# Fitting a nanobody to a DeoR/GntR regulator

How do you cover hydrophobic side chains when exposed backbone and charged groups lie right beside them? That is the problem posed by this site on a DeoR/GntR family transcriptional regulator from Gammaproteobacteria. Every structure and binding effect here is computed, not measured.

Our target: MSLTELTGNPRHDQLLMLIAERGYMNIDELANLLDVSTQTVRRDIRKLSEQGLITRHHGGAGRGFQRR

Our starting nanobody: QVQLVESGGGMVQPGGSLRLSCAASGFTVEEIGTMWVRRAPGKGPEWVSTIPVSGGTISYADSVKGRFTISRDNAKNTLYLQMNSLKPEDTALYYCATLELSKNELFFHWGQGTQVTVSS

Here is the predicted structure of the unmutated complex.
């Protein structure tokens, strides 16, 4: 499957595609697969969050993944 | 459990309009950023639009700016994508999705998608 550019950054496109294929991925696994450091993956995630593509979760109970 | 159900797809002529819906359960659409993603035949995923949590900036891919509008109805826990001035290249399977970073893990939640076909 060939990727068309999603974000203008090939590594960001690869990151999004890997997660989309599996439903979830650990940052260490992403770093391994992309052959970069975990710090680089976190920087990529920060940039994608700034573009509105990733929602950051900070561990609050009211963040909406639990049913009431 | 998080669930997303897309609907509202169909066949339209170029220049037509459709409104897609994404009914969410297991989370509150007001509290979590959500996006519309599409897959055209033979292509990988393409980001279309994002609606962040309250107070954030709505974003659109350049290919849809001015034609598509994302919105939400908190009372119905539902997201919408209003698509106007549709073109053949908008033909795709459309998903609503949430991508979340929690500590060291990234999670993607999608529905089954709703098909949009634009042809004369």
């Amino acid at each position: 499957m060939s990727l068309t550019e999603l974000t203008g950054n090939p590594r960001h496109d690869q990151l999004l595609m890997l997660i989309a294929e599996r439903g979830y991925m650990n940052i260490d696994e992403l770093a391994n697969l992309l052959d970069v450091s975990t710090q680089t993956v976190r920087r990529d995630i920060r940039k994608l969050s700034e573009q509105g593509l990733i929602t950051r979760h900070h561990g609050g109970a009211g963040r909406g993944f639990q049913r009431r | 459990q998080v669930q997303l159900v897309e609907s509202g797809g169909g066949m339209v002529q170029p220049g037509g309009s459709l409104r897609l819906s994404c009914a969410a359960s297991g989370f509150t659409v007001e509290e979590i950023g959500t996006m519309w993603v599409r897959r055209a035949p033979g292509k990988g995923p393409e980001w279309v639009s994002t609606i962040p949590v309250s107070g954030g900036t709505i974003s659109y891919a350049d290919s849809v700016k001015g034609r598509f509008t994302i919105s939400r109805d908190n009372a119905k826990n539902t997201l919408y994508l209003q698509m106007n001035s549709l073109k053949p290249e908008d033909t795709a399977l459309y998903y609503c999705a949430t991508l979340e970073l929690s500590k060291n893990e990234l999670f993607f939640h999608w529905g089954q998608g709703t098909q949009v076909t634009v042809s004369s």

Numbering runs sequentially along each chain. Each step edits the reference, the best nanobody so far, and is compared with it.

## The flanks of CDR3

We begin with F to D at position 108, which is predicted to leave binding about the same. F108 lies against target I19, A20 and G23, with a backbone hydrogen bond to G23. Aspartate instead touches target L3 and bonds to its backbone. The pose differs, so these side chains are not doing the same job. We keep F108.

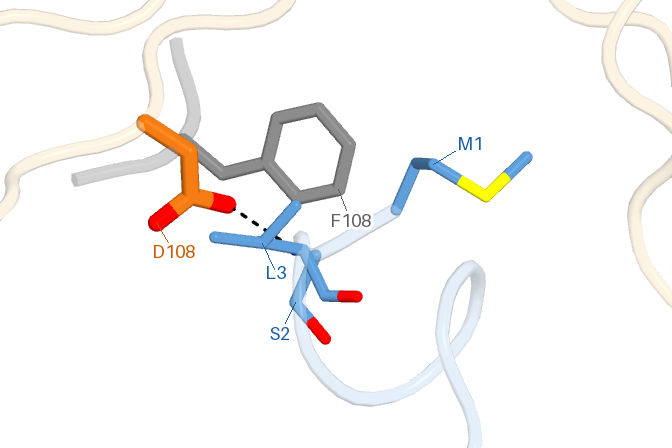
F (gray) to D (orange) at position 108 near target S2 and L3 (blue), with the old binder laid onto the new pose. These views use one predicted model apiece and draw its polar contacts as dashes; the discussion ignores those that don't recur across predictions.

L to Q at position 99 is expected to reduce affinity sharply. L99 contacts target I19 and I54 and pairs with the backbone of target T55. Glutamine yields no reliable pose, perhaps because its amide suits those hydrocarbon neighbours poorly.

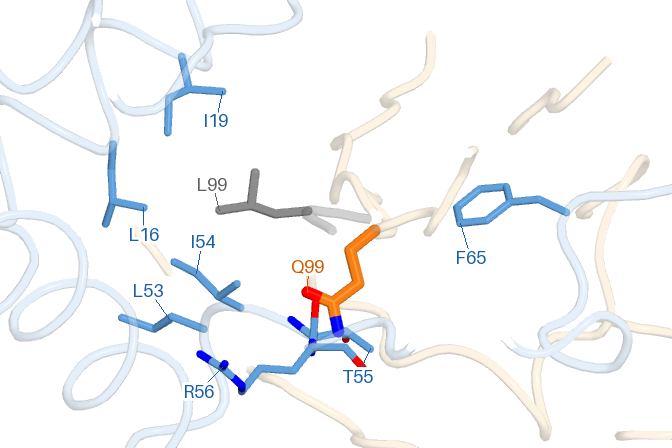
L to Q at position 99, overlaid on the earlier pose, near target I19, I54 and T55.

Next come T to D at position 28 and L to K at position 106. The predicted effect is neutral, but the pose changes. Position 28 loses its backbone bond to target G64. L106 nestles against target I19, I45 and I54 and bonds to the backbone of M25, whereas lysine meets target G52, L53 and F65 and pairs with Q66. Neither edit is kept.

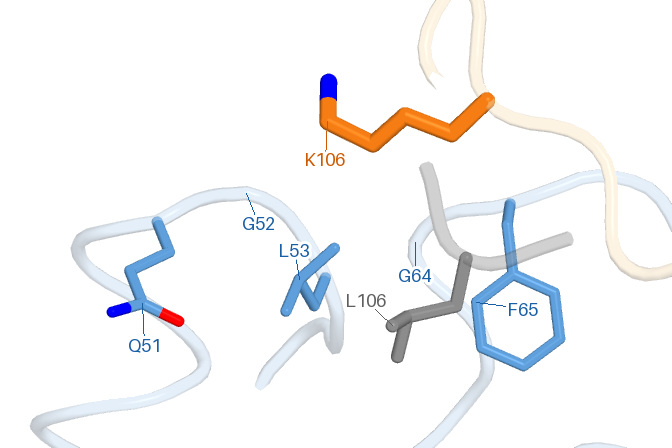
L to K at position 106 near target G52, L53 and F65, with the old binder on the new pose.

For L to G at position 106, the predicted effect is strongly negative. Glycine has no side chain to offer the target's isoleucines, which plausibly explains why no dependable pose emerges.

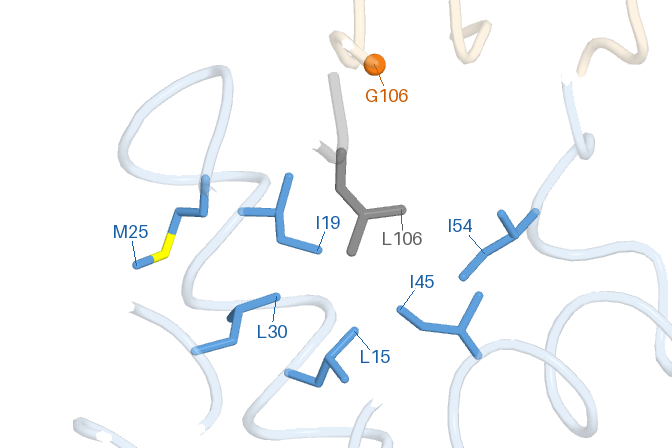
L to G at position 106, overlaid on the earlier pose, near target I19, I45 and I54.

## CDR1 and the returning strand of CDR3

G to Q at position 26 is expected to make little difference to affinity. Glycine only grazes target G64, F65 and Q66, and glutamine finds no lasting contact. The reference stands.

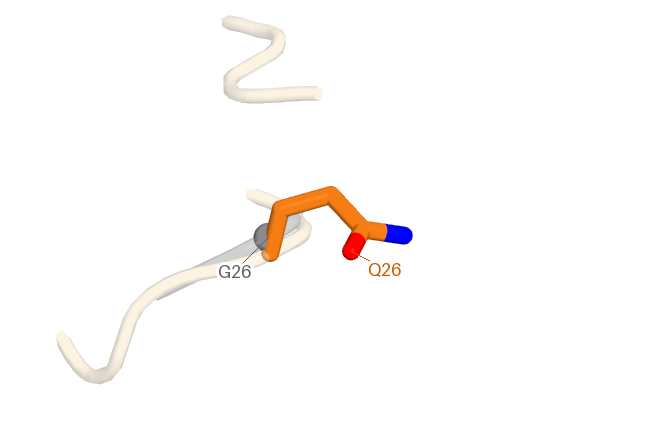
G to Q at position 26, with the old binder on the new pose and no target residue close enough to draw.

Now take L to G at position 106 with F to Y at position 108: the pair is predicted to diminish binding greatly. Both original residues contact target I19, and the variant cannot be placed with confidence. The glycine edit alone already fares this badly, so we learn little about tyrosine.

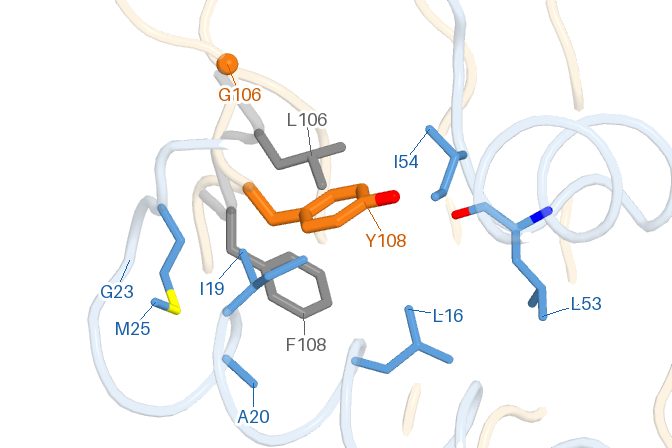
L to G at position 106 and F to Y at position 108, overlaid on the earlier pose, near target I19, A20 and I54.

L to H at position 106 is expected to reduce affinity, and the pose becomes uncertain. Histidine has bulk, but its polar ring is probably a poor substitute among the target's isoleucines.

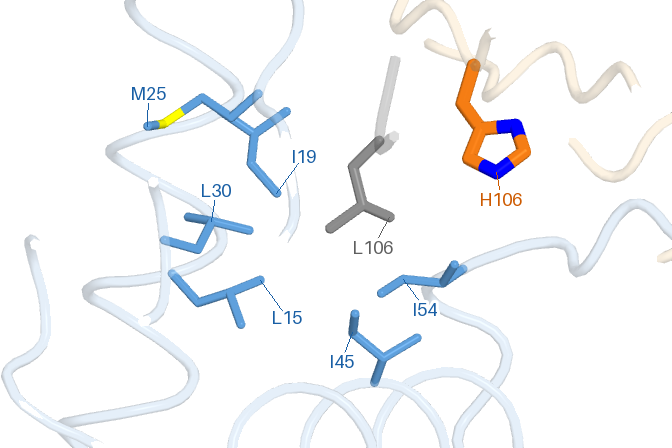
L to H at position 106, overlaid on the earlier pose, near target I19, I45 and I54.

With G to E at position 26, predicted binding holds steady. Glutamate skims target F65, Q66 and R67, staying as peripheral as glycine. Elsewhere, binder S59 gains contact with target L6, while binder H109 loses target F65. We retain glycine.

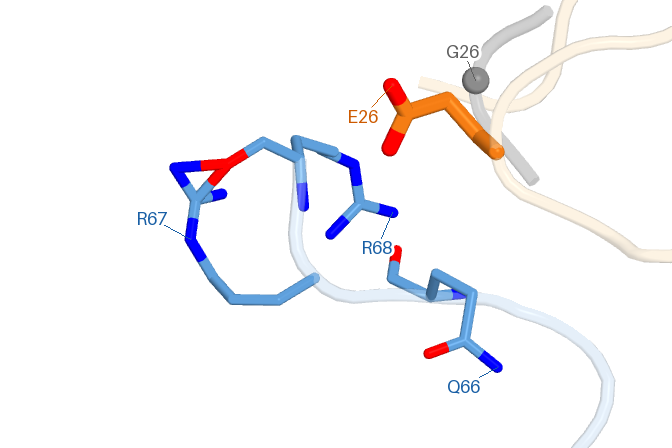
G to E at position 26 near target Q66, R67 and R68.

This step combines G to N at position 33 with L to S at position 106, and the predicted effect is strongly negative. In the reference, the G33 backbone bonds to target T55; the variant has no trustworthy pose. Losing leucine's packing could suffice, but we cannot separate the edits.

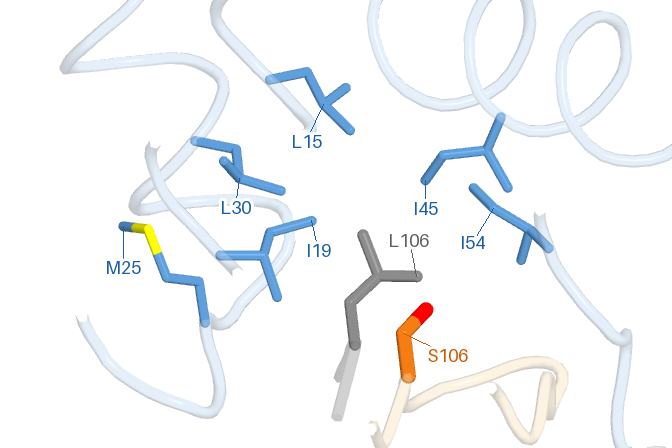
L to S at position 106, overlaid on the earlier pose, near target I19, I45 and I54.

## Along both sides of CDR3

E to S at position 100, together with L to R at position 101, is predicted to diminish binding. E100 hydrogen-bonds to target H57, and L101 rests on target I45 and R56. The new pose is unclear. A lost bond or repulsion between arginines might be responsible.

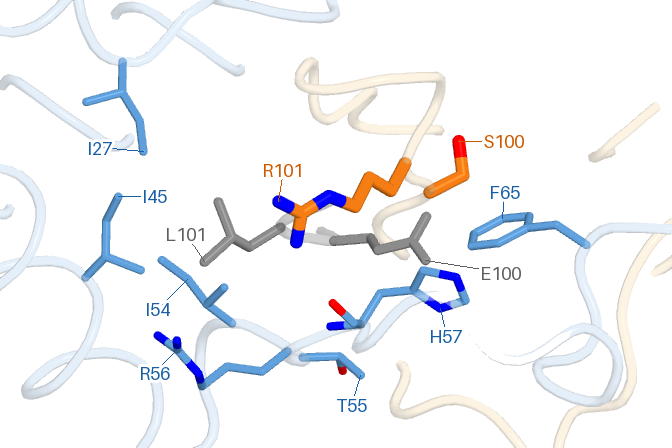
E to S at position 100 and L to R at position 101, overlaid on the earlier pose, near target I45, R56 and H57.

L to I at position 101 leaves expected affinity essentially unchanged. Isoleucine keeps target I45 and the backbone bond to T55, trades target R56 for I54, and loses the backbone bond to target H57. Binder E100 also lets go of target F65. A similar hydrophobic side chain seems tolerated, though leucine stays.

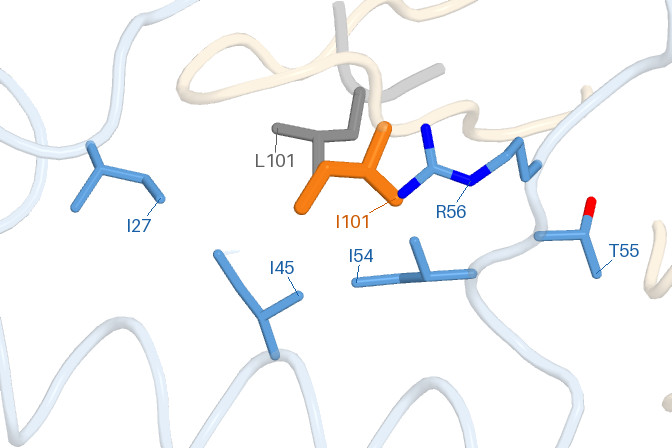
L to I at position 101 near target I45, I54 and T55.

What about T to S at position 34 with F to D at position 108? The predicted effect is neutral. T34 has no stable contact, and serine merely brushes target F65. Aspartate again leaves the phenylalanine site for target L3 in a different pose. Neither edit carries forward.

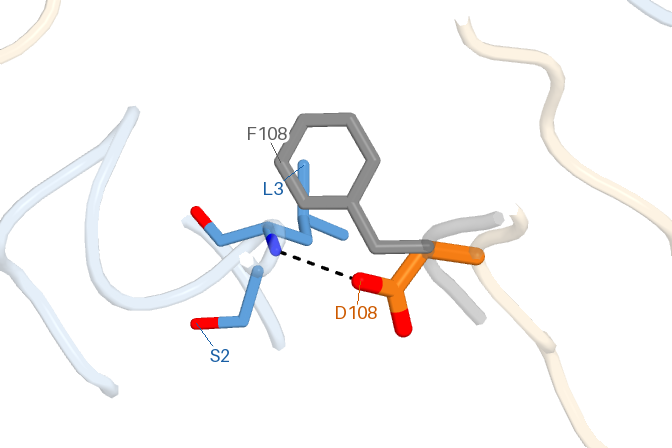
F to D at position 108 near target S2 and L3, with the old binder on the new pose.

F to S at position 108 is expected to reduce affinity. Serine is probably too small and polar to cover target I19 and A20 and, unlike aspartate, it finds no convincing alternative pose.

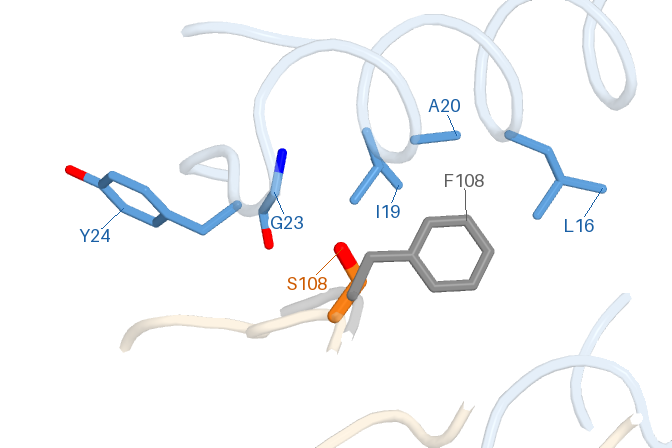
F to S at position 108, overlaid on the earlier pose, near target I19, A20 and G23.

For L to G at position 99, the predicted effect is negative. The side chain that meets target I19 and I54 is gone, and the pose is in doubt. The penalty is milder than with glutamine, suggesting that a gap here costs less than a buried amide.

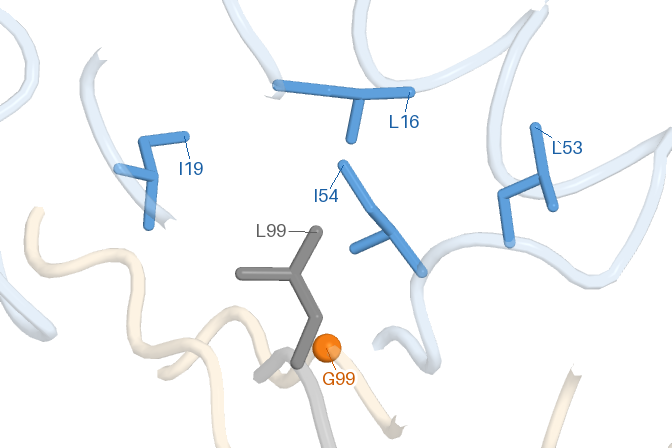
L to G at position 99 near target I19 and I54.

## The tip of CDR3

N to D at position 104 is predicted to boost binding. Asparagine hydrogen-bonds to target R42; aspartate makes that a salt bridge. It also keeps the backbone bond to target I27 and now packs against that residue. The shapes are nearly identical, so complementary charge is the likely reason. This variant becomes the reference.

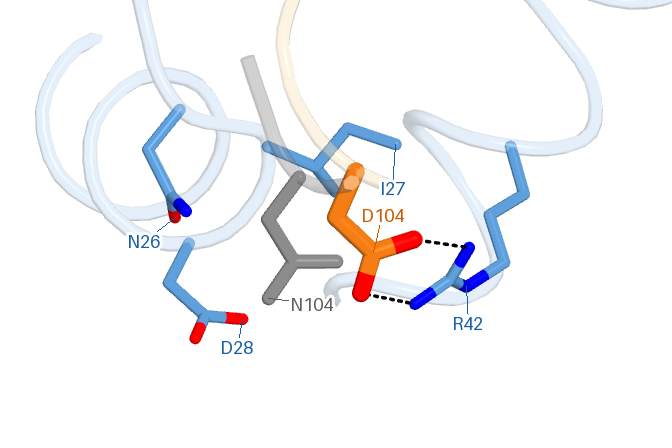
N to D at position 104 near target I27 and R42.

S to Y at position 102 with K to S at position 103 is expected to enhance affinity greatly. S102 hardly reaches target H57, G60 and G62, whereas tyrosine settles against H57, presumably helped by its broad ring. Position 103 makes no persistent contact before or after. Both edits enter the reference, though this step alone cannot divide the credit.

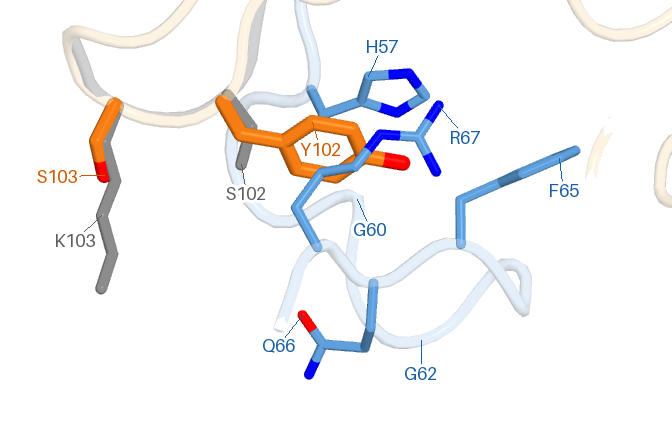
S to Y at position 102 and K to S at position 103 near target H57, G60 and G62.

Y to S at position 102 is predicted to diminish binding sharply. Packing on target H57 fades to a glancing touch. Binder F107 also loses target R67, while binder S59 gains target L6. Because S103 remains, this step isolates the tyrosine's contribution. We keep Y102.

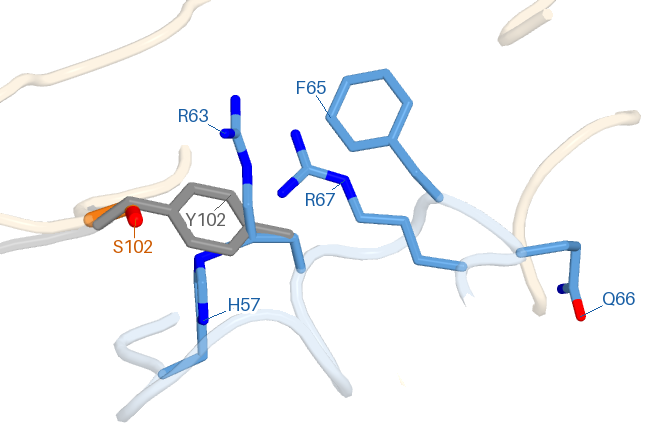
Y to S at position 102 near target H57, R63 and R67.

## The whole interface

The best design carries D104, Y102 and S103, and is predicted to bind far better than the start, with a confidently modelled interface.

Its sequence: QVQLVESGGGMVQPGGSLRLSCAASGFTVEEIGTMWVRRAPGKGPEWVSTIPVSGGTISYADSVKGRFTISRDNAKNTLYLQMNSLKPEDTALYYCATLELYSDELFFHWGQGTQVTVSS

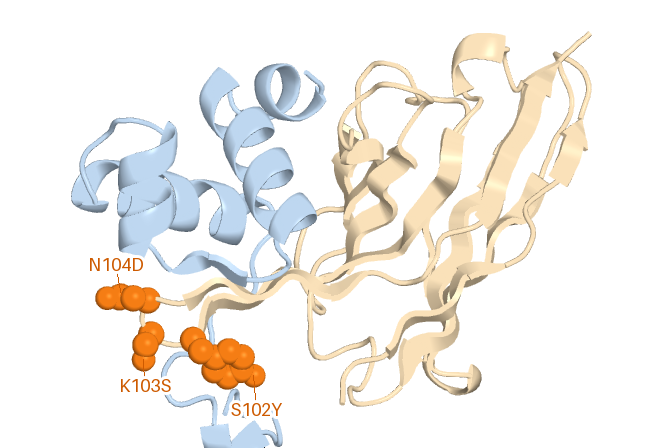
The final complex, target pale blue and binder pale orange, with side chains that differ from the start as orange spheres.

So what does this target want? The predictions favor a CDR3 that pairs with the target's backbone while laying hydrophobic side chains across it: L99 and L106 on target I19 and I54, leucine or isoleucine at 101 against target I45, and F108 over target I19 and A20. At the tip, they favor aspartate at 104 facing target R42 and tyrosine at 102 against target H57. Peripheral position 26 accepts glutamine or glutamate without gain.

The predictions argue against serine at 102, and against small or polar replacements at 99, 106 and 108. The variants carrying D108 or K106 break even only in different poses, so check the pose before calling an edit harmless.